The target was a Rho guanine nucleotide exchange factor from Bacillota.

Target sequence: MKRNVWLTVHGEQQYEGMSADSSDLRVRGTMEETRDGYLLRYEETDGDGKVTTATRLALAPDCIILTRTGEVTSEMVFAEGKEHTSFYAVPYGTLTVAVKAESVKWKLDEDGGMLALRYAITIGGQRGKCALRIRVRTEE

Starting nanobody, numbered sequentially along the chain: QLQLVESGGGLVQAGGSLRLSCTASGSTISMGWFRQGPGKEREFVAVIIVGDGSIYYVDSVKGRFTISRDNAKNTLYLQMNSLKSEDTAVYYCAAIPYGNFSSYYWGKGTRVTVSS

The two are predicted to dock like this:
Amino acid sequence: MKRNVWLTVHGEQQYEGMSADSSDLRVRGTMEETRDGYLLRYEETDGDGKVTTATRLALAPDCIILTRTGEVTSEMVFAEGKEHTSFYAVPYGTLTVAVKAESVKWKLDEDGGMLALRYAITIGGQRGKCALRIRVRTEE
Amino acid sequence: QLQLVESGGGLVQAGGSLRLSCTASGSTISMGWFRQGPGKEREFVAVIIVGDGSIYYVDSVKGRFTISRDNAKNTLYLQMNSLKSEDTAVYYCAAIPYGNFSSYYWGKGTRVTVSS
């Protein structure tokens, strides 16, 4: 069953040589129960209302798979203690992304809930530490 | 949301030089330049990867264009030398923000016209 939800998406990031940064997003999306857990979807738009990125989070007992679709499609796999490296074609060559999940937790039911993720990342040769926290509430 | 503001476009005679600037409102994984000539598709010109400083150019501009970045000001530059009529285009600043590398953020563009 697919339900309309509000998502509060909070991100924190600290890349080497840069100031710590954070972001907050409140957006409508969907939550769908799957055999192994939940599937979350939401979209981001530019200032003109055009969809620029679609985000899909597949929540399973032992991992979270984050897929983003924009000008390229990317996939990050978060399983505690595991490193996942991907190579994405971009207009100027190949963008290398490696993640290592330090903590992967989620608790959702039909009314919503929360997920929290902490991971190390290397992207374009730059290292960082990131945290993602999403609160999910049904519209009902 | 990430905003990009370009400047420095104009009319220049073939063989001349021009410097474009782009200021970003926030941190980026990469910053670069694309261009779109009359009746053509947008094409990659140059990019810098912020973290390791790697720089890439399209072959047609190698040796003539230099990309650089002022990290303190989040400002990207494109020094364009030995300009040719084929360099005539709208030049767009583009960046990939942290946390979302599937989408480029784009400036409004700055026009460069190279006359013979």

All structures and binding effects were computed, and none was tested experimentally.

## Design 1

G51Q + Y104H was applied to the starting binder, the first template. Its Gly51 grazed target Gln126, and its Tyr104 lay against target Glu71 and Pro91. The pair was expected to leave affinity roughly intact and was not retained. In a shifted pose, His104 met target Val90 while Gln51 made only glancing contacts. Gains and losses elsewhere may have balanced.

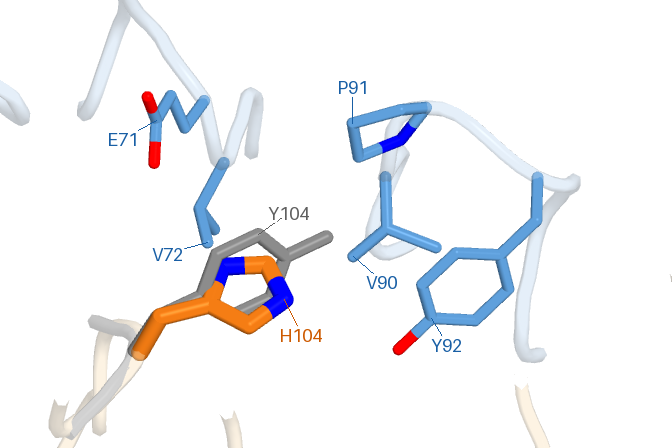
Y104H near target Glu71, Val90 and Pro91, with the old binder overlaid on the new pose (old side chain gray, new orange, target blue). These views use one predicted model apiece and draw its polar contacts as dashes; the text goes by what most predictions agree on, which may be fewer bonds.

## Design 2

V50Y + S102Y replaced Val50, which had no steady partner, and Ser102, which touched target Arg68 and hydrogen-bonded to Glu71, Val72 and Ser74. With both mutations present, the binder's hold was predicted to loosen, so the template stood. No reliable pose emerged, but tyrosine may have been too large for the serine's polar niche.

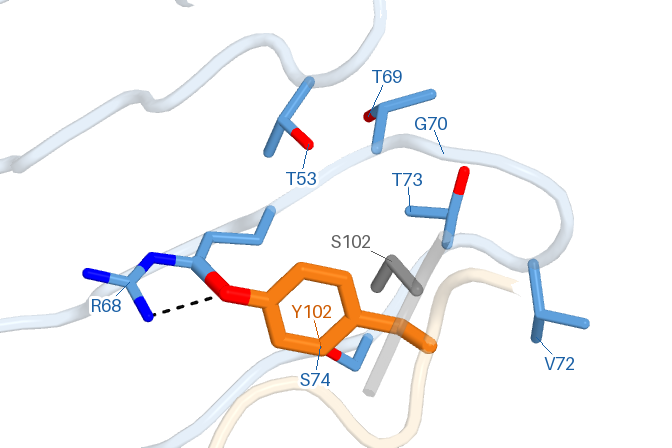
S102Y with target Arg68, Val72 and Ser74.

## Design 3

G99S altered a glycine whose backbone hydrogen-bonded to target Arg68. Predicted binding moved upward, and this design became the template. Ser99 only brushed target Gln13 and Arg68, so contacts did not explain the gain. Replacing flexible glycine may have steadied the loop.

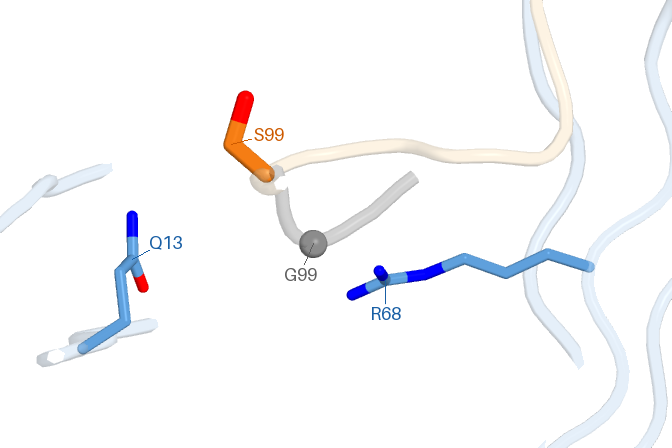
G99S with target Gln13 and Arg68.

## Design 4

S102T + Y104F changed the hydrogen-bonding Ser102 together with Tyr104, which rested on target Glu71 and bonded to it through the backbone. Against the template, the design ranked about equally for predicted binding and was set aside. Thr102 kept only its packing against target Arg68, while Phe104 touched target Glu71, Val90 and Pro91. Nonpolar contact may have offset the lost hydrogen bonds.

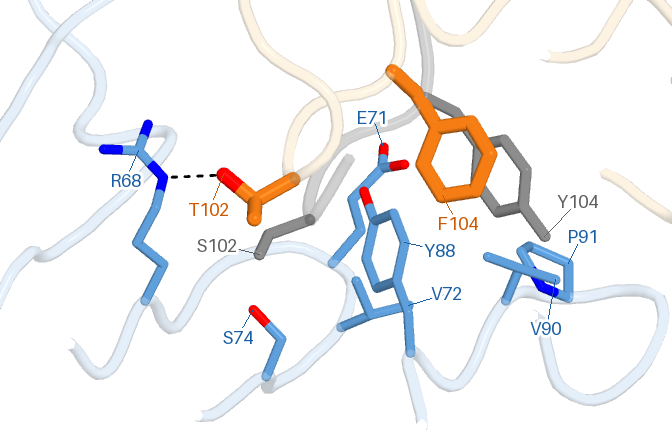
S102T + Y104F with target Arg68, Glu71, Val90 and Pro91.

## Design 5

I29L + F101L replaced Ile29, which touched target Ile123, and Phe101, which sat among target Ser74, Met76, Tyr88, Val97 and Ile123. The pair was expected to raise affinity and was carried forward. Leu29 reached target Tyr88, Leu95 and Ile123, while Leu101 packed against target Tyr88 and Ile123 and formed a backbone hydrogen bond to that tyrosine. The leucines probably fitted this hydrophobic strand surface better, although neither could be credited alone.

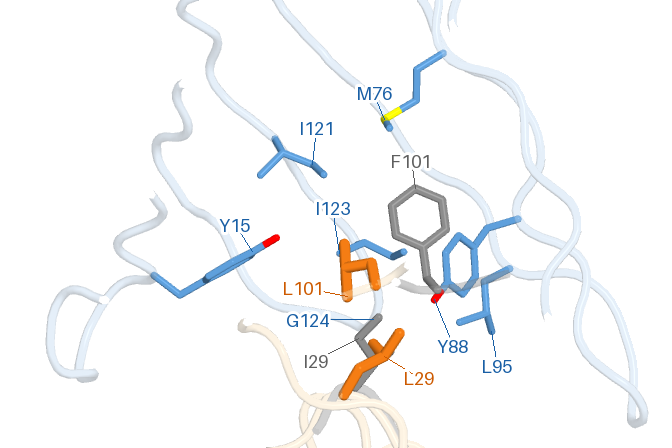
I29L + F101L with target Tyr88, Leu95 and Ile123.

## Design 6

I96W + Y104I exchanged Ile96, now against target Tyr88, and Tyr104, against target Glu71 and Pro91. With these mutations, the modelled hold loosened greatly, and both were dropped. The pose was too uncertain to interpret. Tryptophan may have crowded the interface, or branched isoleucine may have substituted poorly for a flat ring.

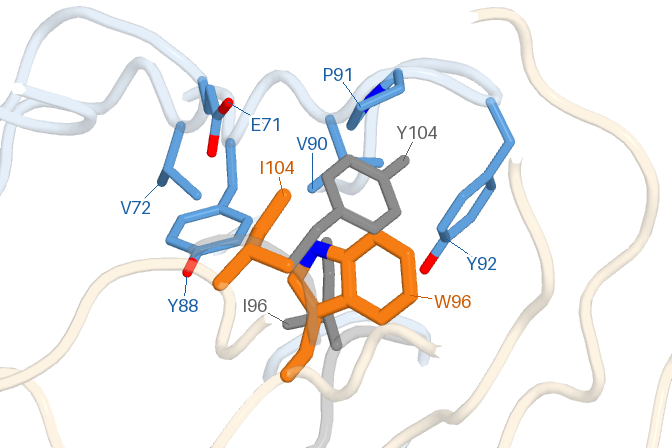
I96W + Y104I with target Glu71, Tyr88 and Pro91.

## Design 7

S99N replaced a serine that, in the current template, made a backbone hydrogen bond to target Gln13. Predicted binding showed no clear movement, and serine stayed. Asn99 touched and hydrogen-bonded to target Asp21, apparently trading one polar contact for another of similar worth.

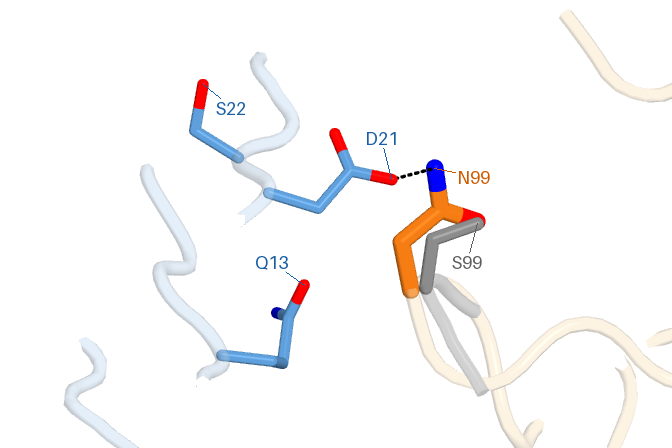
S99N with target Gln13 and Asp21.

## Design 8

S27L + Y98Q altered Ser27, beside target Met18, and Tyr98, which lay against target Tyr15, Met18 and Gln126. Compared with the template, the design ranked far lower for predicted binding and was discarded. Leu27 spread over target Met18, Ser19 and Asp21, but Gln98 lacked the Gln126 contact, and a shift in pose took binder Leu29 off its hydrophobic patch. The aromatic ring may have helped orient the binder, although the two mutations were not separated.

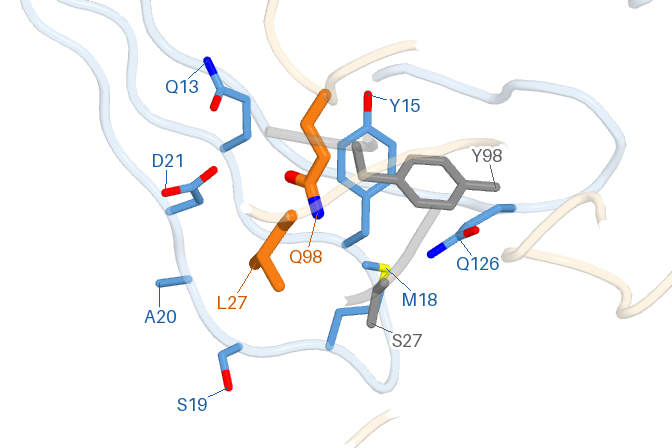
S27L + Y98Q with target Tyr15, Met18, Asp21 and Gln126.

## Design 9

L101Y replaced the leucine adjoining target Tyr88 and Ile123. It was expected to lower affinity sharply and was not kept. Tyr101 preserved the backbone bond to target Tyr88 but packed against Met76, Ile121 and Ile123. Meanwhile, binder Leu29 and Ile96 parted from target Leu95 and Tyr88, respectively. The larger ring probably disturbed its neighbours and brought a hydroxyl into nonpolar surroundings.

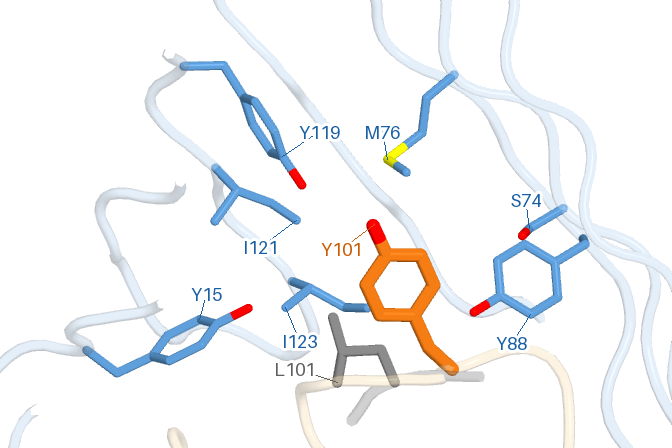
L101Y with target Met76, Tyr88, Ile121 and Ile123.

## Design 10

S30D + S103R changed two loosely engaged serines, Ser30 near target Tyr92 and Ser103 near target Thr53, Glu71 and Val72. With both mutations in place, the hold was predicted to tighten greatly, and the design became the template. Asp30 packed against target Tyr92 and hydrogen-bonded to it, while Arg103 lay on target Thr52. A carboxylate is a good acceptor for a tyrosine hydroxyl, and arginine may have suited the acidic surface nearby, though no salt bridge appeared. Their separate contributions remained unknown.

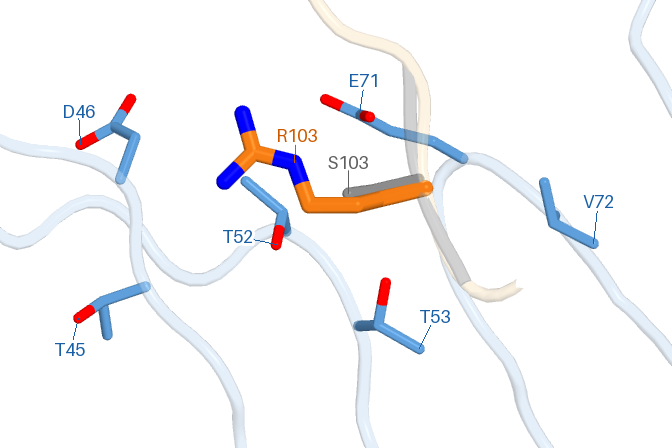
S103R with target Asp46, Thr52, Thr53 and Glu71.

## Design 11

I49W enlarged a residue touching target Tyr92, Leu95 and Gly124. The direction of predicted binding was downward, so isoleucine remained. Trp49 kept the first two partners and exchanged target Gly124 for Val90. The rigid indole perhaps fitted less well between these target loops.

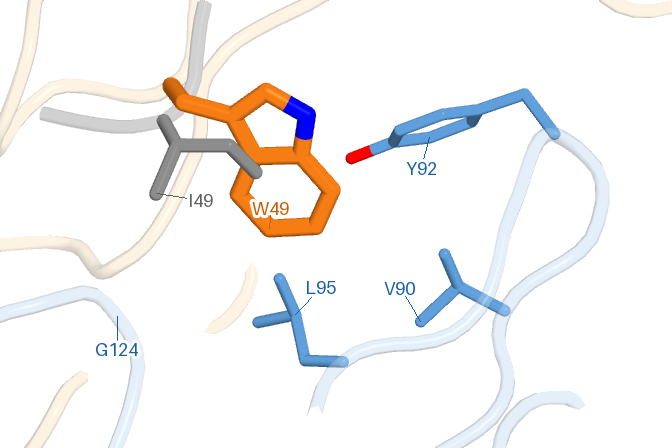
I49W with target Val90, Tyr92, Leu95 and Gly124.

## Design 12

L29F + L101F replaced two leucines that both touched target Tyr88, with Leu29 also reaching target Ile123. Measured only by prediction against the template, the design ranked lower for binding, and the leucines were kept. Phe29 left target Tyr88 and contacted Leu95, Ile123 and Gln126, while Phe101 met target Tyr15, Tyr88 and Ile123. Broader contact did not help, suggesting that shape mattered more than hydrophobic bulk.

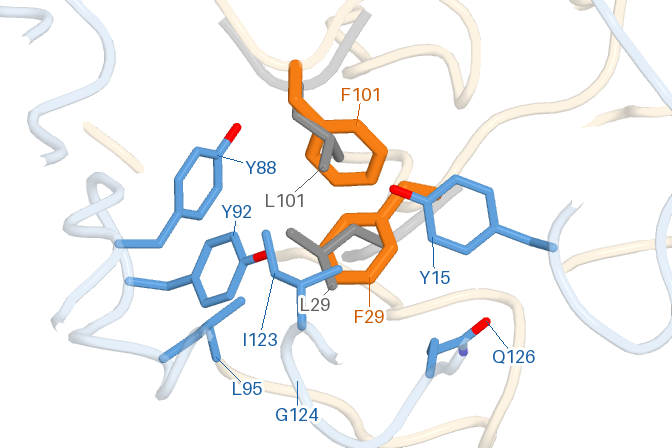
L29F + L101F with target Tyr15, Tyr88, Leu95 and Ile123.

## Design 13

L29Y changed only the leucine spanning target Tyr88 and Ile123. The mutation was expected to reduce affinity substantially and was rejected. Tyr29 hydrogen-bonded to target Gln13 and Asp21 in a shifted pose, and binder Asp30 and Ile49 lost packing against target Tyr92 and Leu95, respectively. The new polar bonds apparently could not replace the hydrophobic anchor.

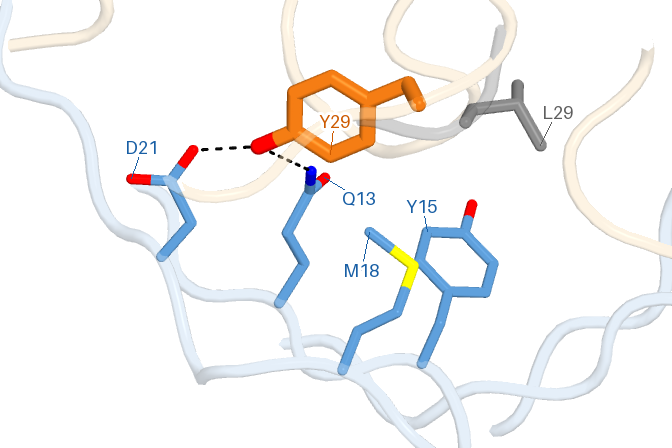
L29Y with target Gln13 and Asp21, the old binder overlaid on the new pose.

## Design 14

S99R + L101F altered Ser99, which now skimmed target Gln13, Asp21 and Ser23, and Leu101, on target Tyr88. With this pair present, the computed hold loosened, and the template was unchanged. Arg99 formed a salt bridge with target Asp21, and Phe101 added target Met76, Ile121 and Ile123, but binder Ser102 lost a hydrogen bond to target Glu44. A cost from the ring at 101 would agree with earlier designs, although arginine could also have contributed.

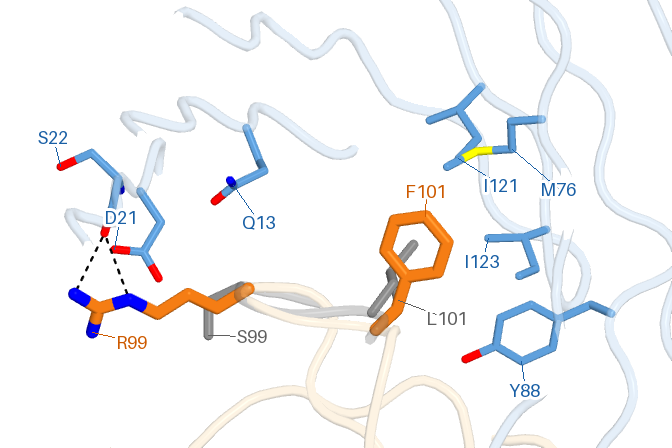
S99R + L101F with target Asp21, Met76, Tyr88 and Ile123.

## Design 15

N100K replaced an asparagine in marginal contact with target Glu44. Predicted binding stayed about level, and the mutation was not adopted. Lys100 formed a salt bridge with that glutamate, but binder Ser102 lost its bond to it, and binder Arg42 came near the like-charged target Lys50. These effects may have cancelled.

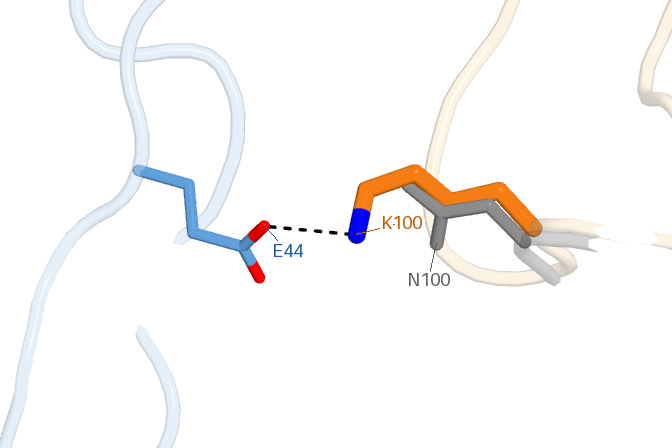
N100K with target Glu44.

## Preferences of the target

Design 10 ranked best overall, carrying I29L + S30D + G99S + F101L + S103R. Its predicted binding was far better than that of the starting binder, and its interface was modelled with confidence.

Final sequence: QLQLVESGGGLVQAGGSLRLSCTASGSTLDMGWFRQGPGKEREFVAVIIVGDGSIYYVDSVKGRFTISRDNAKNTLYLQMNSLKSEDTAVYYCAAIPYSNLSRYYWGKGTRVTVSS

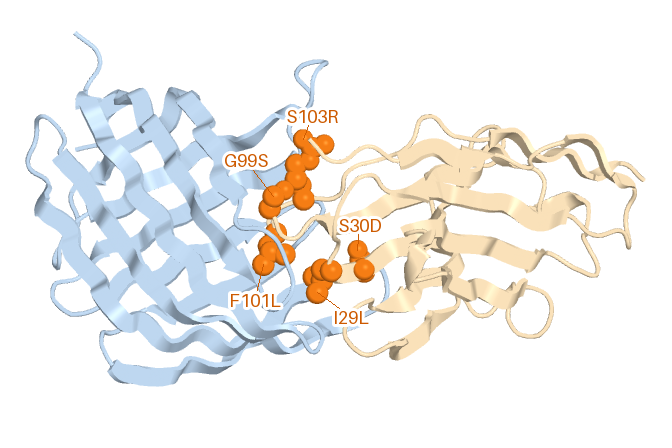
The final complex, with the target pale blue, the binder pale orange and side chains differing from the start as orange spheres.

The predictions favored medium-sized aliphatic side chains over the target's Tyr88, Leu95 and Ile123 patch: leucine at binder positions 29 and 101, supported by isoleucine at 49 and 96. Target Tyr92 offered a second anchor, surrounded by binder Phe44, Val47, Ile49 and Tyr56 and hydrogen-bonded by Asp30, which was favored jointly with Arg103. Binder aromatics covered the flanks, Tyr98 on target Tyr15, Met18 and Gln126, and Tyr104 on target Glu71 and Pro91, where histidine and phenylalanine were tolerated in paired mutations. Small polar residues suited binder positions 99 (serine or asparagine) and 102 (serine, or possibly threonine).

The predictions disfavored aromatic replacements at binder positions 29, 49 and 101, especially tyrosine at 29 or 101. Less certainly, because those mutations were paired, they also argued against bulk at 96 or 102 and against removing the rings at 98 or 104. Neither design that added a salt bridge improved predicted binding, so the models favored preserving the aliphatic fit and its surrounding hydrogen bonds over simply adding contacts.